User: The target is TonB from an endosymbiont of Tevnia jerichonana, possibly just one domain: MPLVRIPPRYPRRALLRRSEGHVVVQFTIDPDGGVSDPKVVEAEPKGFFEQAALRAIRGWKFQPQLENGVAVARSATQTIRFSLKK
The starting binder is a nanobody: QVQLVESGGGLVQAGGSLRLSCAASGFTFSNHTMYWYRQAPGKEREWVAAISSSDIRARYADSVKGRFTISRDNAKNTVYLQMNSLKPEDTAVYYCNVPVAVRGTEEKNYWGQGTQVTVSA

The predicted pose of the binder on its target:
């Protein structure tokens, strides 16, 4: 779904503990395709990945929503996964 | 009831400045991104600027970058649009907009009545 995806930085604490997981982020796709007001609505495990996910998604871009030819804001969710696979 | 009321429009010569205000009520203003749009005669409504709620991040349409500044005052539930270096092409009705969640994932867009900006040559 994103047109531009900046990968999150793997948190050092999670890397040292070999922890993997995901974060579900709710946000707004603005009329220019940018991200506004991102917030975490789910994280597993809690306390490791939230800030990395929020920092990353602020740099993402999505296709703007069109209503009758007018680009409008739209609420969206995204799951950001953290995996140690190459 | 969500209400948005724009003010500050008027007639100004090219190169001049105007500051628009939008007073908001009926929702938690500090939690919502606020938007300005405009509609020129015979044209479709187009996005102009946005300001986020959480990090006060402003974004602009290419046609107004460097000339317009969006800002907000959460204590007054008000969003502003400072318009500098105005051109006749900026002539339009300017609208304040907020999308608000109404149920689940459903959102409703709310619009003000608009304020007329006229830029004479």
């Amino acid at each position: 779904m994103p047109l531009v995806r900046i990968p999150p930085r793997y948190p050092r604490r999670a890397l040292l503990r070999r922890s993997e997981g995901h974060v579900v982020v709710q946000f707004t796709i603005d009329p220019d395709g940018g991200v506004s007001d991102p917030k975490v609505v789910e994280a597993e495990p809690k306390g490791f990945f939230e800030q990395a996910a929020l920092r990353a998604i602020r740099g993402w871009k999505f296709q703007p929503q069109l209503e009758n030819g007018v680009a409008v804001a739209r609420s969206a969710t995204q799951t950001i996964r953290f995996s140690l696979k190459k | 009831q969500v209400q948005l009321v724009e003010s500050g429009g008027g007639l100004v010569q090219a190169g001049g400045s105007l500051r628009l205000s939008c007073a908001a009520s009926g929702f938690t203003f500090s939690n919502h991104t606020m938007y300005w749009y405009r509609q020129a005669p015979g044209k479709e409504r187009e996005w102009v600027a946005a300001i986020s709620s959480s990090d006060i991040r402003a974004r602009y349409a290419d046609s107004v970058k460097g000339r317009f500044t969006i800002s907000r005052d959460n204590a007054k539930n008000t969003v502003y649009l400072q318009m500098n270096s105005l051109k006749p092409e900026d002539t339009a009705v300017y609208y304040c907009n907020v999308p608000v969640a109404v149920r689940g994932t459903e959102e409703k867009n709310y619009w003000g009545q608009g304020t007329q900006v006229t830029v004479s040559a």
Where do they meet?

Reply: The site covers the target's strand and loop residues from T28 to D37 and E67 to S75, plus R58 and K61. Binder Y35 and R59 meet target D30, with R59 also reaching D32. Binder T33, S53 and S54 hydrogen-bond to target D37, while binder E107 meets target S75. Numbering is sequential along each chain, rather than following an antibody scheme. All structures and binding effects here come from computer models, not measurements.

User: Do the binder substitutions D55→M and R59→E together reduce binding?

Reply: Yes, they reduce predicted binding sharply. Both CDR2 residues start in salt bridges, D55 with target R58 and R59 with target D30 and D32. The variant has no reliable docked arrangement. Glutamate facing two aspartates is a plausible cause, though methionine also gives up a charge pair.

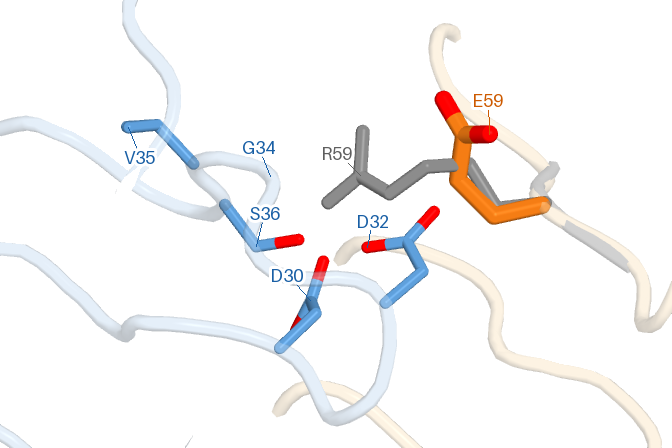
R59→E near target D30 and D32, with the variant laid onto the earlier pose, the old side chain gray, the new one orange and target residues blue. The close-ups each come from a single predicted structure, whose polar contacts are dashed; some don't hold up in repeat predictions, and the text doesn't count them.

User: Is the S53→G, S54→G variant going to bind worse?

Reply: No, about equally in the model. These CDR2 serines hydrogen-bond to target D37 through backbone and side chain, while the glycines make no lasting contact. Those bonds seem dispensable, perhaps because water can replace them. The starting design remains the current lead.

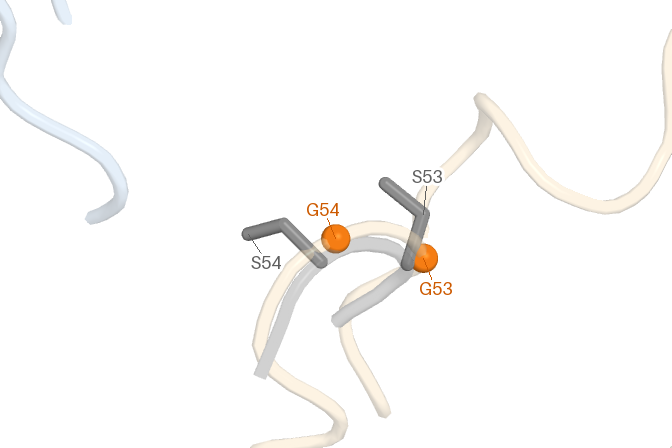
S53→G and S54→G, with the old binder laid onto the new pose and no target residue near enough to draw.

User: Describe the change in predicted affinity resulting from H32→R and S52→Y.

Reply: Predicted affinity falls. Binder H32 in CDR1 has no stable contact, and S52 in CDR2 only grazes target S36 and D37. The variant does not dock convincingly. Tyrosine may crowd that spot, but arginine could also be responsible.

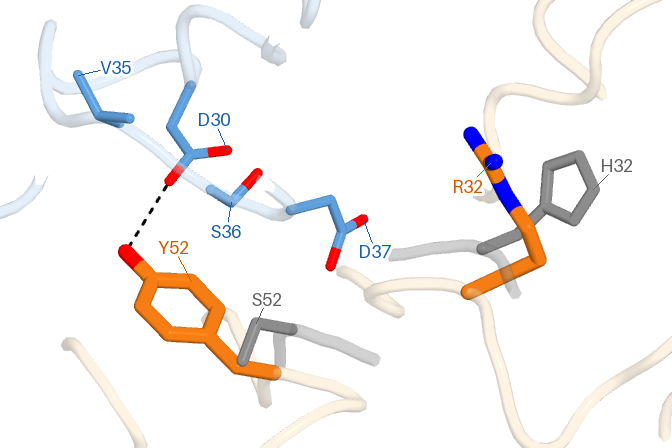
S52→Y and H32→R, shown with target V35, S36 and D37.

User: For the N31→D, H32→N variant, indicate the direction of any change in binding.

Reply: Upward: predicted binding improves, making this the current lead. Both CDR1 positions go from no lasting contact to brushing target D37, which hardly explains the gain. Elsewhere, binder P99 now packs against target A73, and binder E107 adds a hydrogen bond to target S75. The pair may therefore help indirectly, by adjusting how the binder sits.

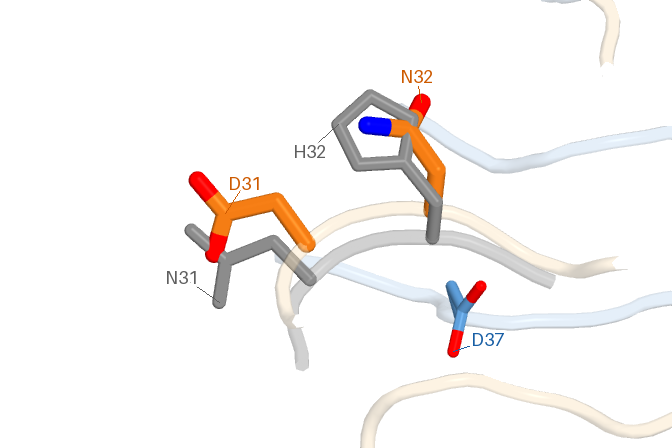
N31→D and H32→N beside target D37.

User: What happens to binding with D55→E and E107→Y?

Reply: It is predicted to go down. Binder D55 only skims target R58 in the current lead, and glutamate loses even that. In CDR3, tyrosine still rests against target S75 but lacks E107's hydrogen bonds to its backbone and side chain. That looks like the greater loss, though the two substitutions are not separated.

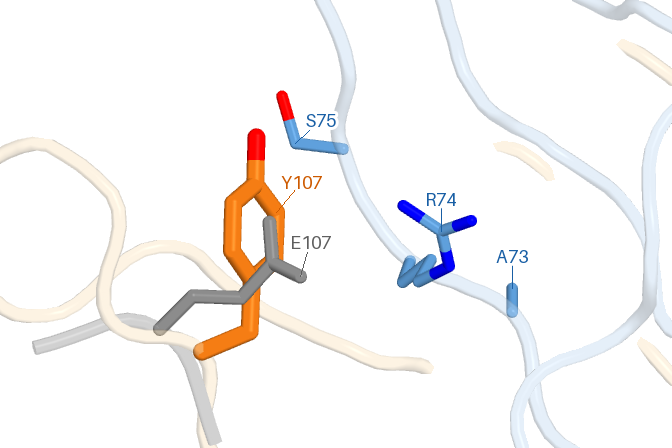
E107→Y with target A73, R74 and S75.

User: Does S54→N reduce binding?

Reply: No, predicted binding holds, and the current lead stays. Asparagine trades the serine's hydrogen bonds to target D37 for a faint touch. As with the glycines, these bonds appear to matter little.

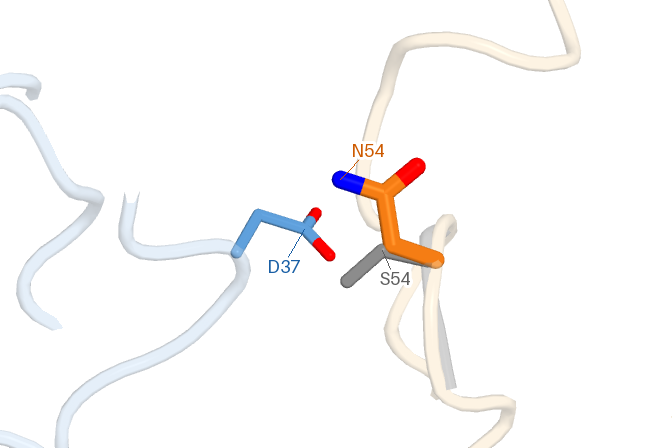
S54→N beside target D37.

User: Is the Y35→N, N109→A variant going to bind worse?

Reply: Yes, far worse by prediction. Binder Y35 in CDR1 hydrogen-bonds to target D30 and lies against D30, P31 and A73, while binder N109 in CDR3 rests on target V72. With both shortened, no dependable binding geometry emerges. Losing the ring that spans both target segments is the likelier cause, but this pair cannot establish that.

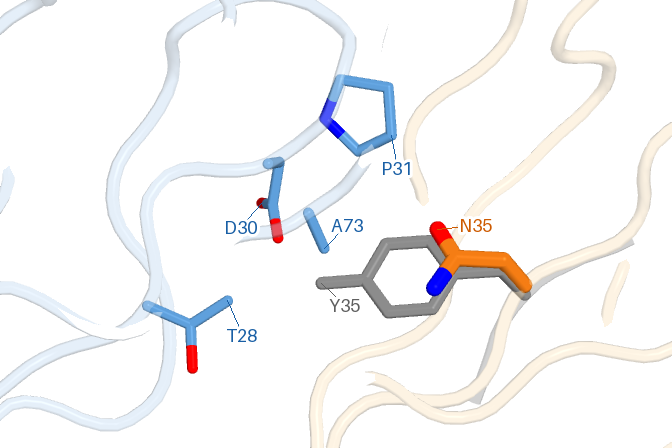
Y35→N among target T28, D30, P31 and A73.

User: Describe the change in predicted affinity resulting from R57→H.

Reply: Predicted affinity falls. This CDR2 arginine hydrogen-bonds to the backbone of target V35, despite lying near the like charge of target R58. Histidine keeps no stable contact, so the shorter side chain may simply lack the reach.

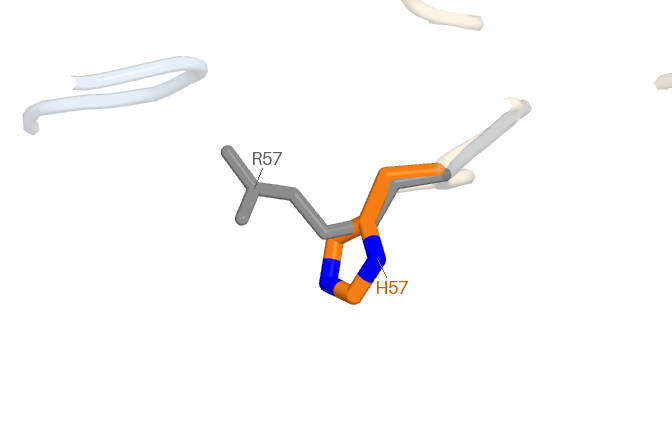
R57→H, with the old binder laid onto the new pose and no target residue close enough to show.

User: For the Y35→V variant, indicate the direction of any change in binding.

Reply: Downward: predicted binding deteriorates severely. The model finds no trustworthy placement once this single tyrosine is gone. Valine is hydrophobic, but it has neither the hydroxyl for target D30 nor a broad ring to cover P31 and A73, suggesting that hydrophobicity alone is insufficient.

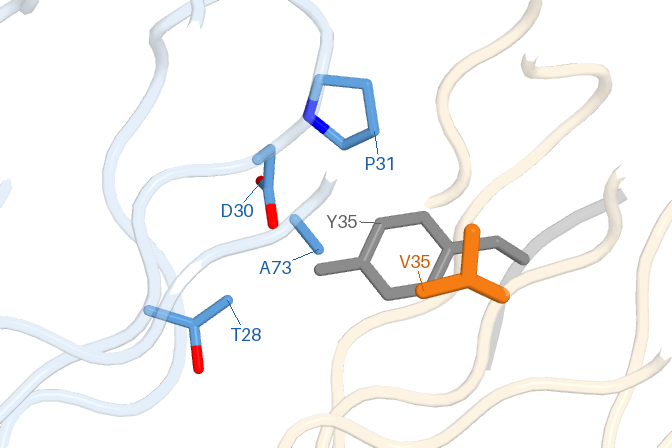
Y35→V with target D30, P31 and A73.

User: What happens to binding with S54→Y and N109→Y?

Reply: It is expected to go down. Binder Y54 keeps the backbone hydrogen bond to target D37 and packs there in place of the side-chain bond. Binder Y109 stays on target V72 and adds a bond to the A73 backbone. Elsewhere, binder R57 moves clear of target R58, but binder E107 loses a hydrogen bond to target S75. The bulky rings may shift the fit, although these mixed contacts do not settle the cause.

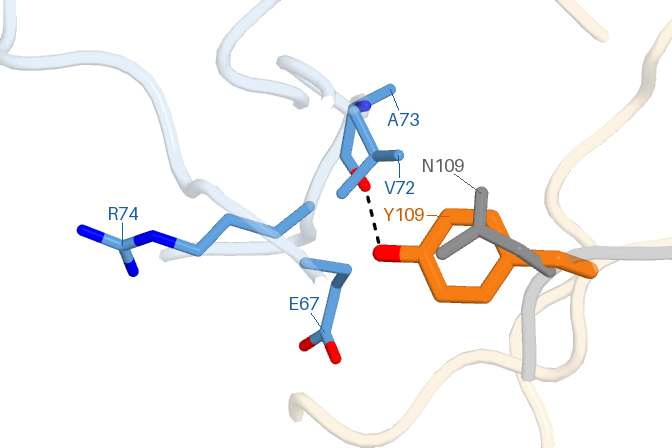
N109→Y near target V72, A73 and R74.

User: Does P99→L reduce binding?

Reply: No, it increases predicted binding, and this variant becomes the current lead. Proline at this CDR3 position packs against target A73, whereas leucine reaches both A73 and R74. Its longer nonpolar side chain plausibly buries more surface, since the stem of an arginine offers hydrocarbon to pack against.

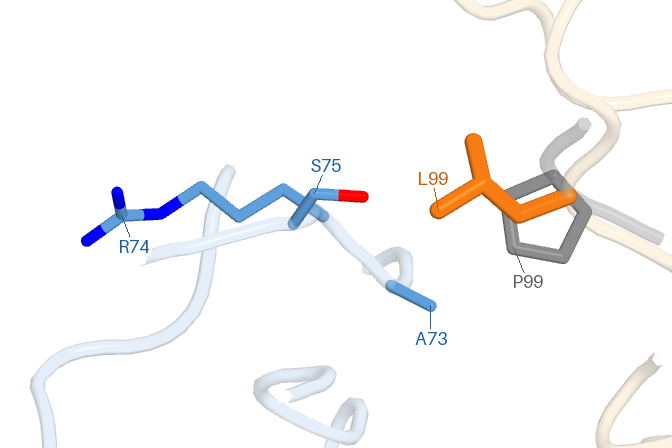
P99→L against target A73, R74 and S75.

User: Is the R57→Q variant going to bind worse?

Reply: No, about equally in the model, so the current lead stays. By now binder R57 lacks its bond to target V35 and merely sits near the like-charged target R58. Glutamine removes that clash of charges and just grazes R58, so the repulsion seems mild. Histidine replaced an arginine that still made the bond, which may explain the different result.

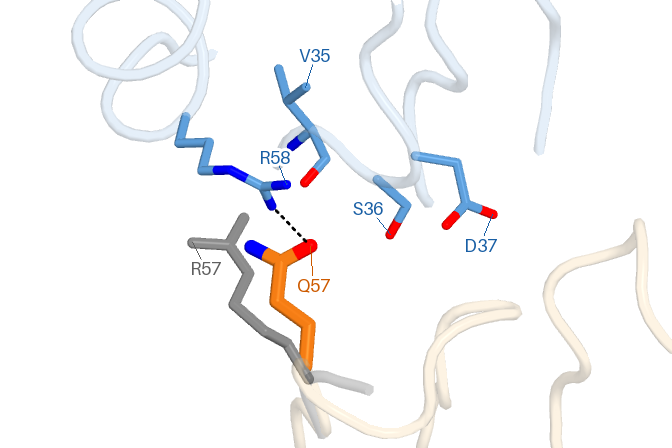
R57→Q near target V35, S36, D37 and R58.

User: Describe the change in predicted affinity resulting from L99→D and N109→I.

Reply: Predicted affinity falls steeply. Binder L99 packs against target A73 and R74, and N109 against target V72, but the variant has no credible bound arrangement. Burying aspartate where leucine fits could be costly, even near an arginine. Isoleucine may share the blame.

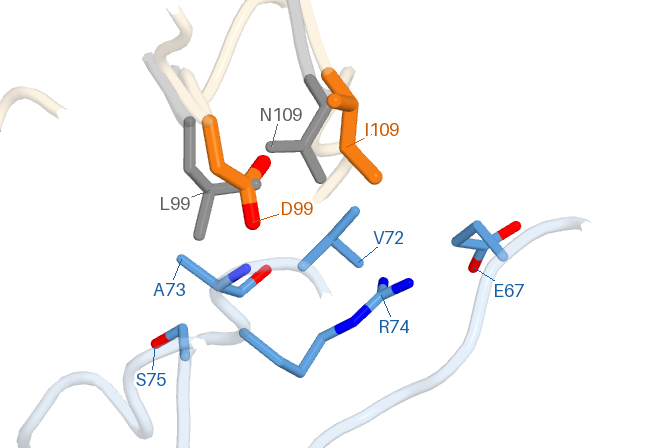
L99→D and N109→I with target V72, A73 and R74.

User: For Y35→N alone, indicate the direction of any change in binding.

Reply: Downward: predicted binding deteriorates greatly. Asparagine only brushes target P31, giving up the tyrosine's hydrogen bond to D30 and its packing on D30 and A73. Binder R59 also loses its packing against target G34. This substitution is thus damaging without N109→A, and a small polar group appears unable to replace the ring.

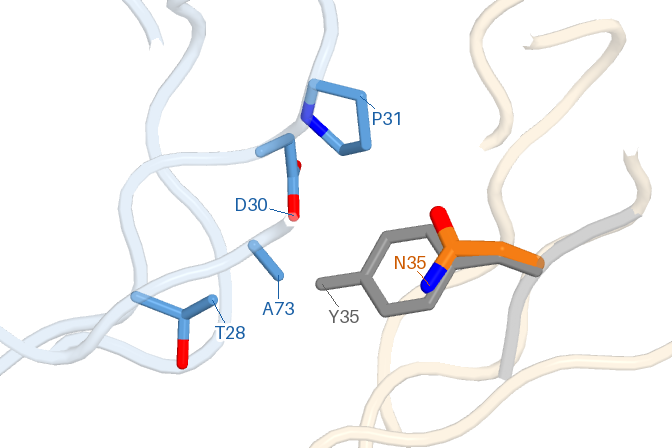
Y35→N beside target D30, P31 and A73.

User: What happens to binding with Y35→K and R57→Y?

Reply: It is predicted to drop a long way. Lysine might seem suited to target D30, yet it only packs against P31, without the tyrosine's D30 and A73 contacts. Binder position 57 exchanges its like-charge encounter with target R58 for a slight touch on target V35. Given the other Y35 variants, the missing ring is the probable cause.

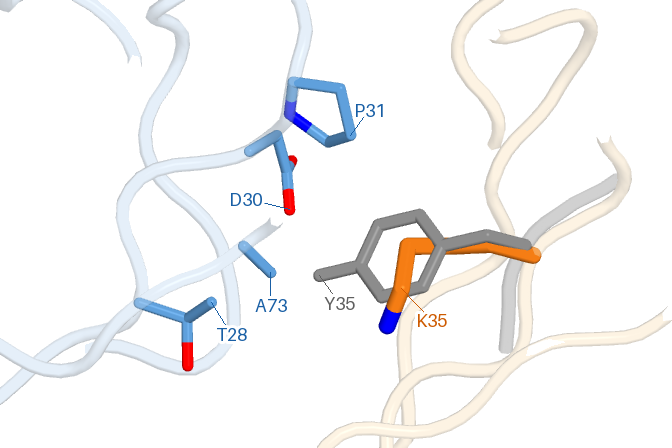
Y35→K among target T28, D30, P31 and A73.

User: Does S52→K reduce binding?

Reply: Yes, it reduces predicted binding. Where serine grazes target S36 and D37, lysine packs on S36 and hydrogen-bonds to the V35 backbone. Binder N109 also gains a bond to the target A73 backbone, and binder D55 leaves the like-charged target D37. These favorable-looking changes do not explain the decline. Confining a long, charged side chain may carry a cost.

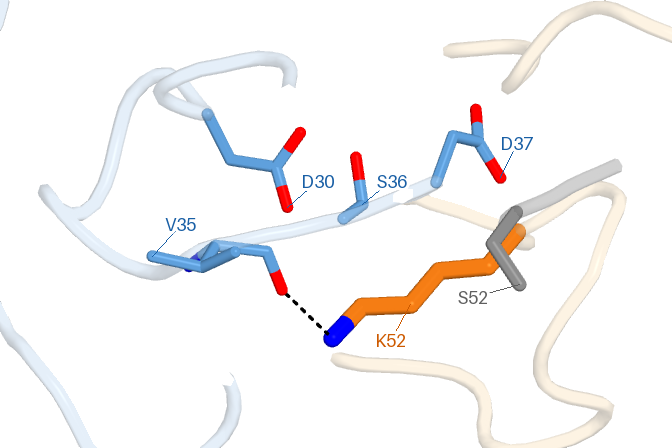
S52→K with target V35, S36 and D37.

User: Is the S52→P variant going to bind worse?

Reply: No, it is predicted to bind about equally, leaving the current lead in place. Proline packs against target S36, with the same changes at binder N109 and D55 that accompany lysine. Set beside lysine and the earlier paired tyrosine, this suggests that position 52 best tolerates compact residues.

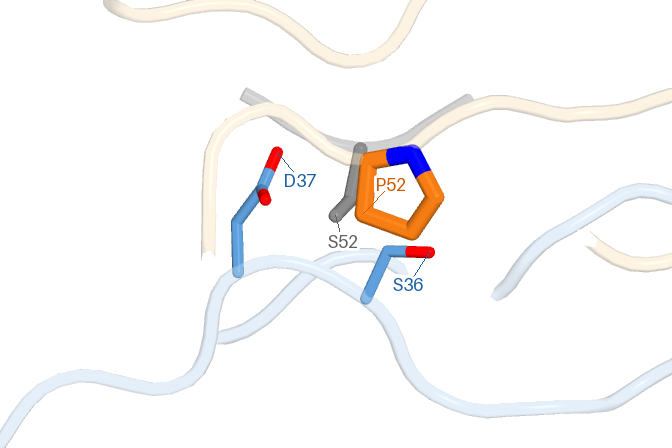
S52→P beside target S36 and D37.

User: Describe the change in predicted affinity resulting from T33→A and V102→F.

Reply: Predicted affinity rises, and this becomes the current lead. In CDR1, alanine gives up the threonine's hydrogen bond to target D37 and only skims it. In CDR3, neither valine nor phenylalanine makes lasting target contact. Binder N109 gains the bond to the target A73 backbone, but that also appears in variants that do not improve. The contacts leave this gain unexplained, and neither substitution can be credited alone.

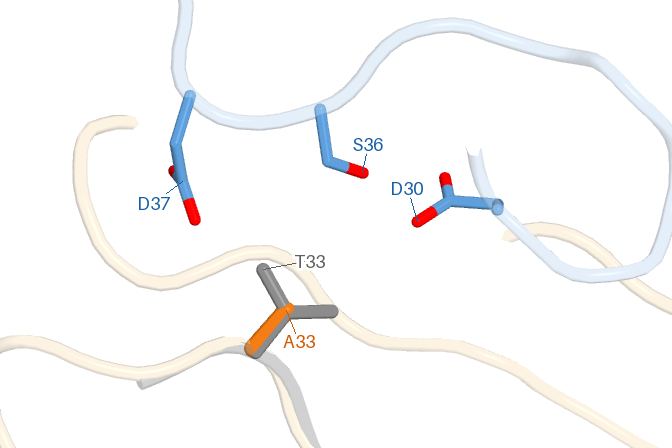
T33→A near target D30, S36 and D37.

User: For the S54→N, R59→N variant, indicate the direction of any change in binding.

Reply: No directional change is predicted, so the current lead stays. Binder N54 again only brushes target D37. Binder R59 forms salt bridges with target D30 and D32, packs against both and G34, and bonds to the V35 backbone, while asparagine makes just a hydrogen bond to D32. Relief of like-charge pairs may compensate, since binder R59 no longer faces target K61 and binder D55 moves off target D37.

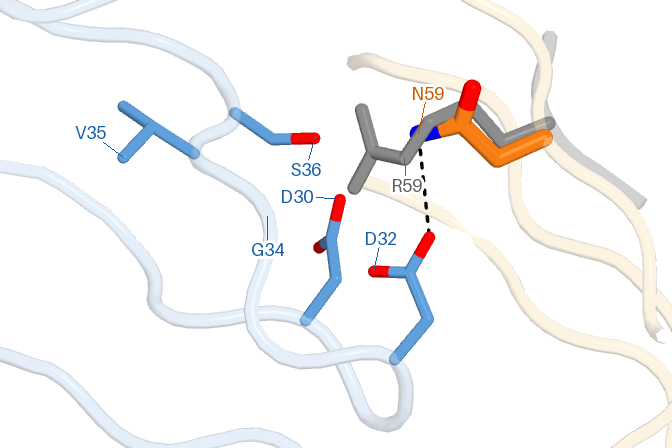
R59→N with target D30, D32, G34 and V35.

User: Which design is best overall?

Reply: The one carrying N31→D, H32→N, T33→A, P99→L and V102→F: QVQLVESGGGLVQAGGSLRLSCAASGFTFSDNAMYWYRQAPGKEREWVAAISSSDIRARYADSVKGRFTISRDNAKNTVYLQMNSLKPEDTAVYYCNVLVAFRGTEEKNYWGQGTQVTVSA
It is predicted to bind far better than the start, with a confidently modelled interface.

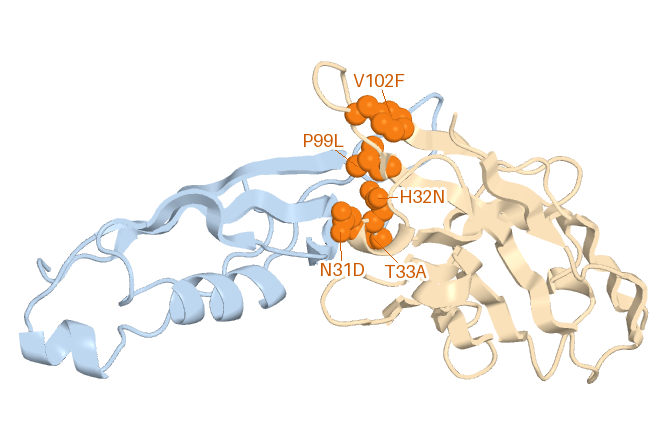
The whole final complex, with the target pale blue, the binder pale orange and side chains that differ from the start as orange spheres.

User: What does this target want from a binder?

Reply: Above all, the predictions favor tyrosine at binder position 35, bonding to target D30 and covering P31 and A73. They favor nonpolar leucine at 99 against target A73 and R74, and probably a hydrogen-bonding glutamate at 107 for target S75. Binder N109 and framework Y37, R45, W47 and W111 complete the packing around target P31, D32, V70 and V72, though the framework residues are untested.

The binder's hydrogen bonds to target D37 look optional. Binder position 59 accepts arginine or, alongside S54→N, asparagine, and position 57 accepts arginine or glutamine. D31 with N32, and A33 with F102, are favored as pairs despite little direct contact.

The predictions argue against replacing binder Y35, putting long side chains at 52 or using histidine at 57. On evidence from paired substitutions only, they also discourage acidic residues at 59 or 99 and tyrosines at 54 and 109 together.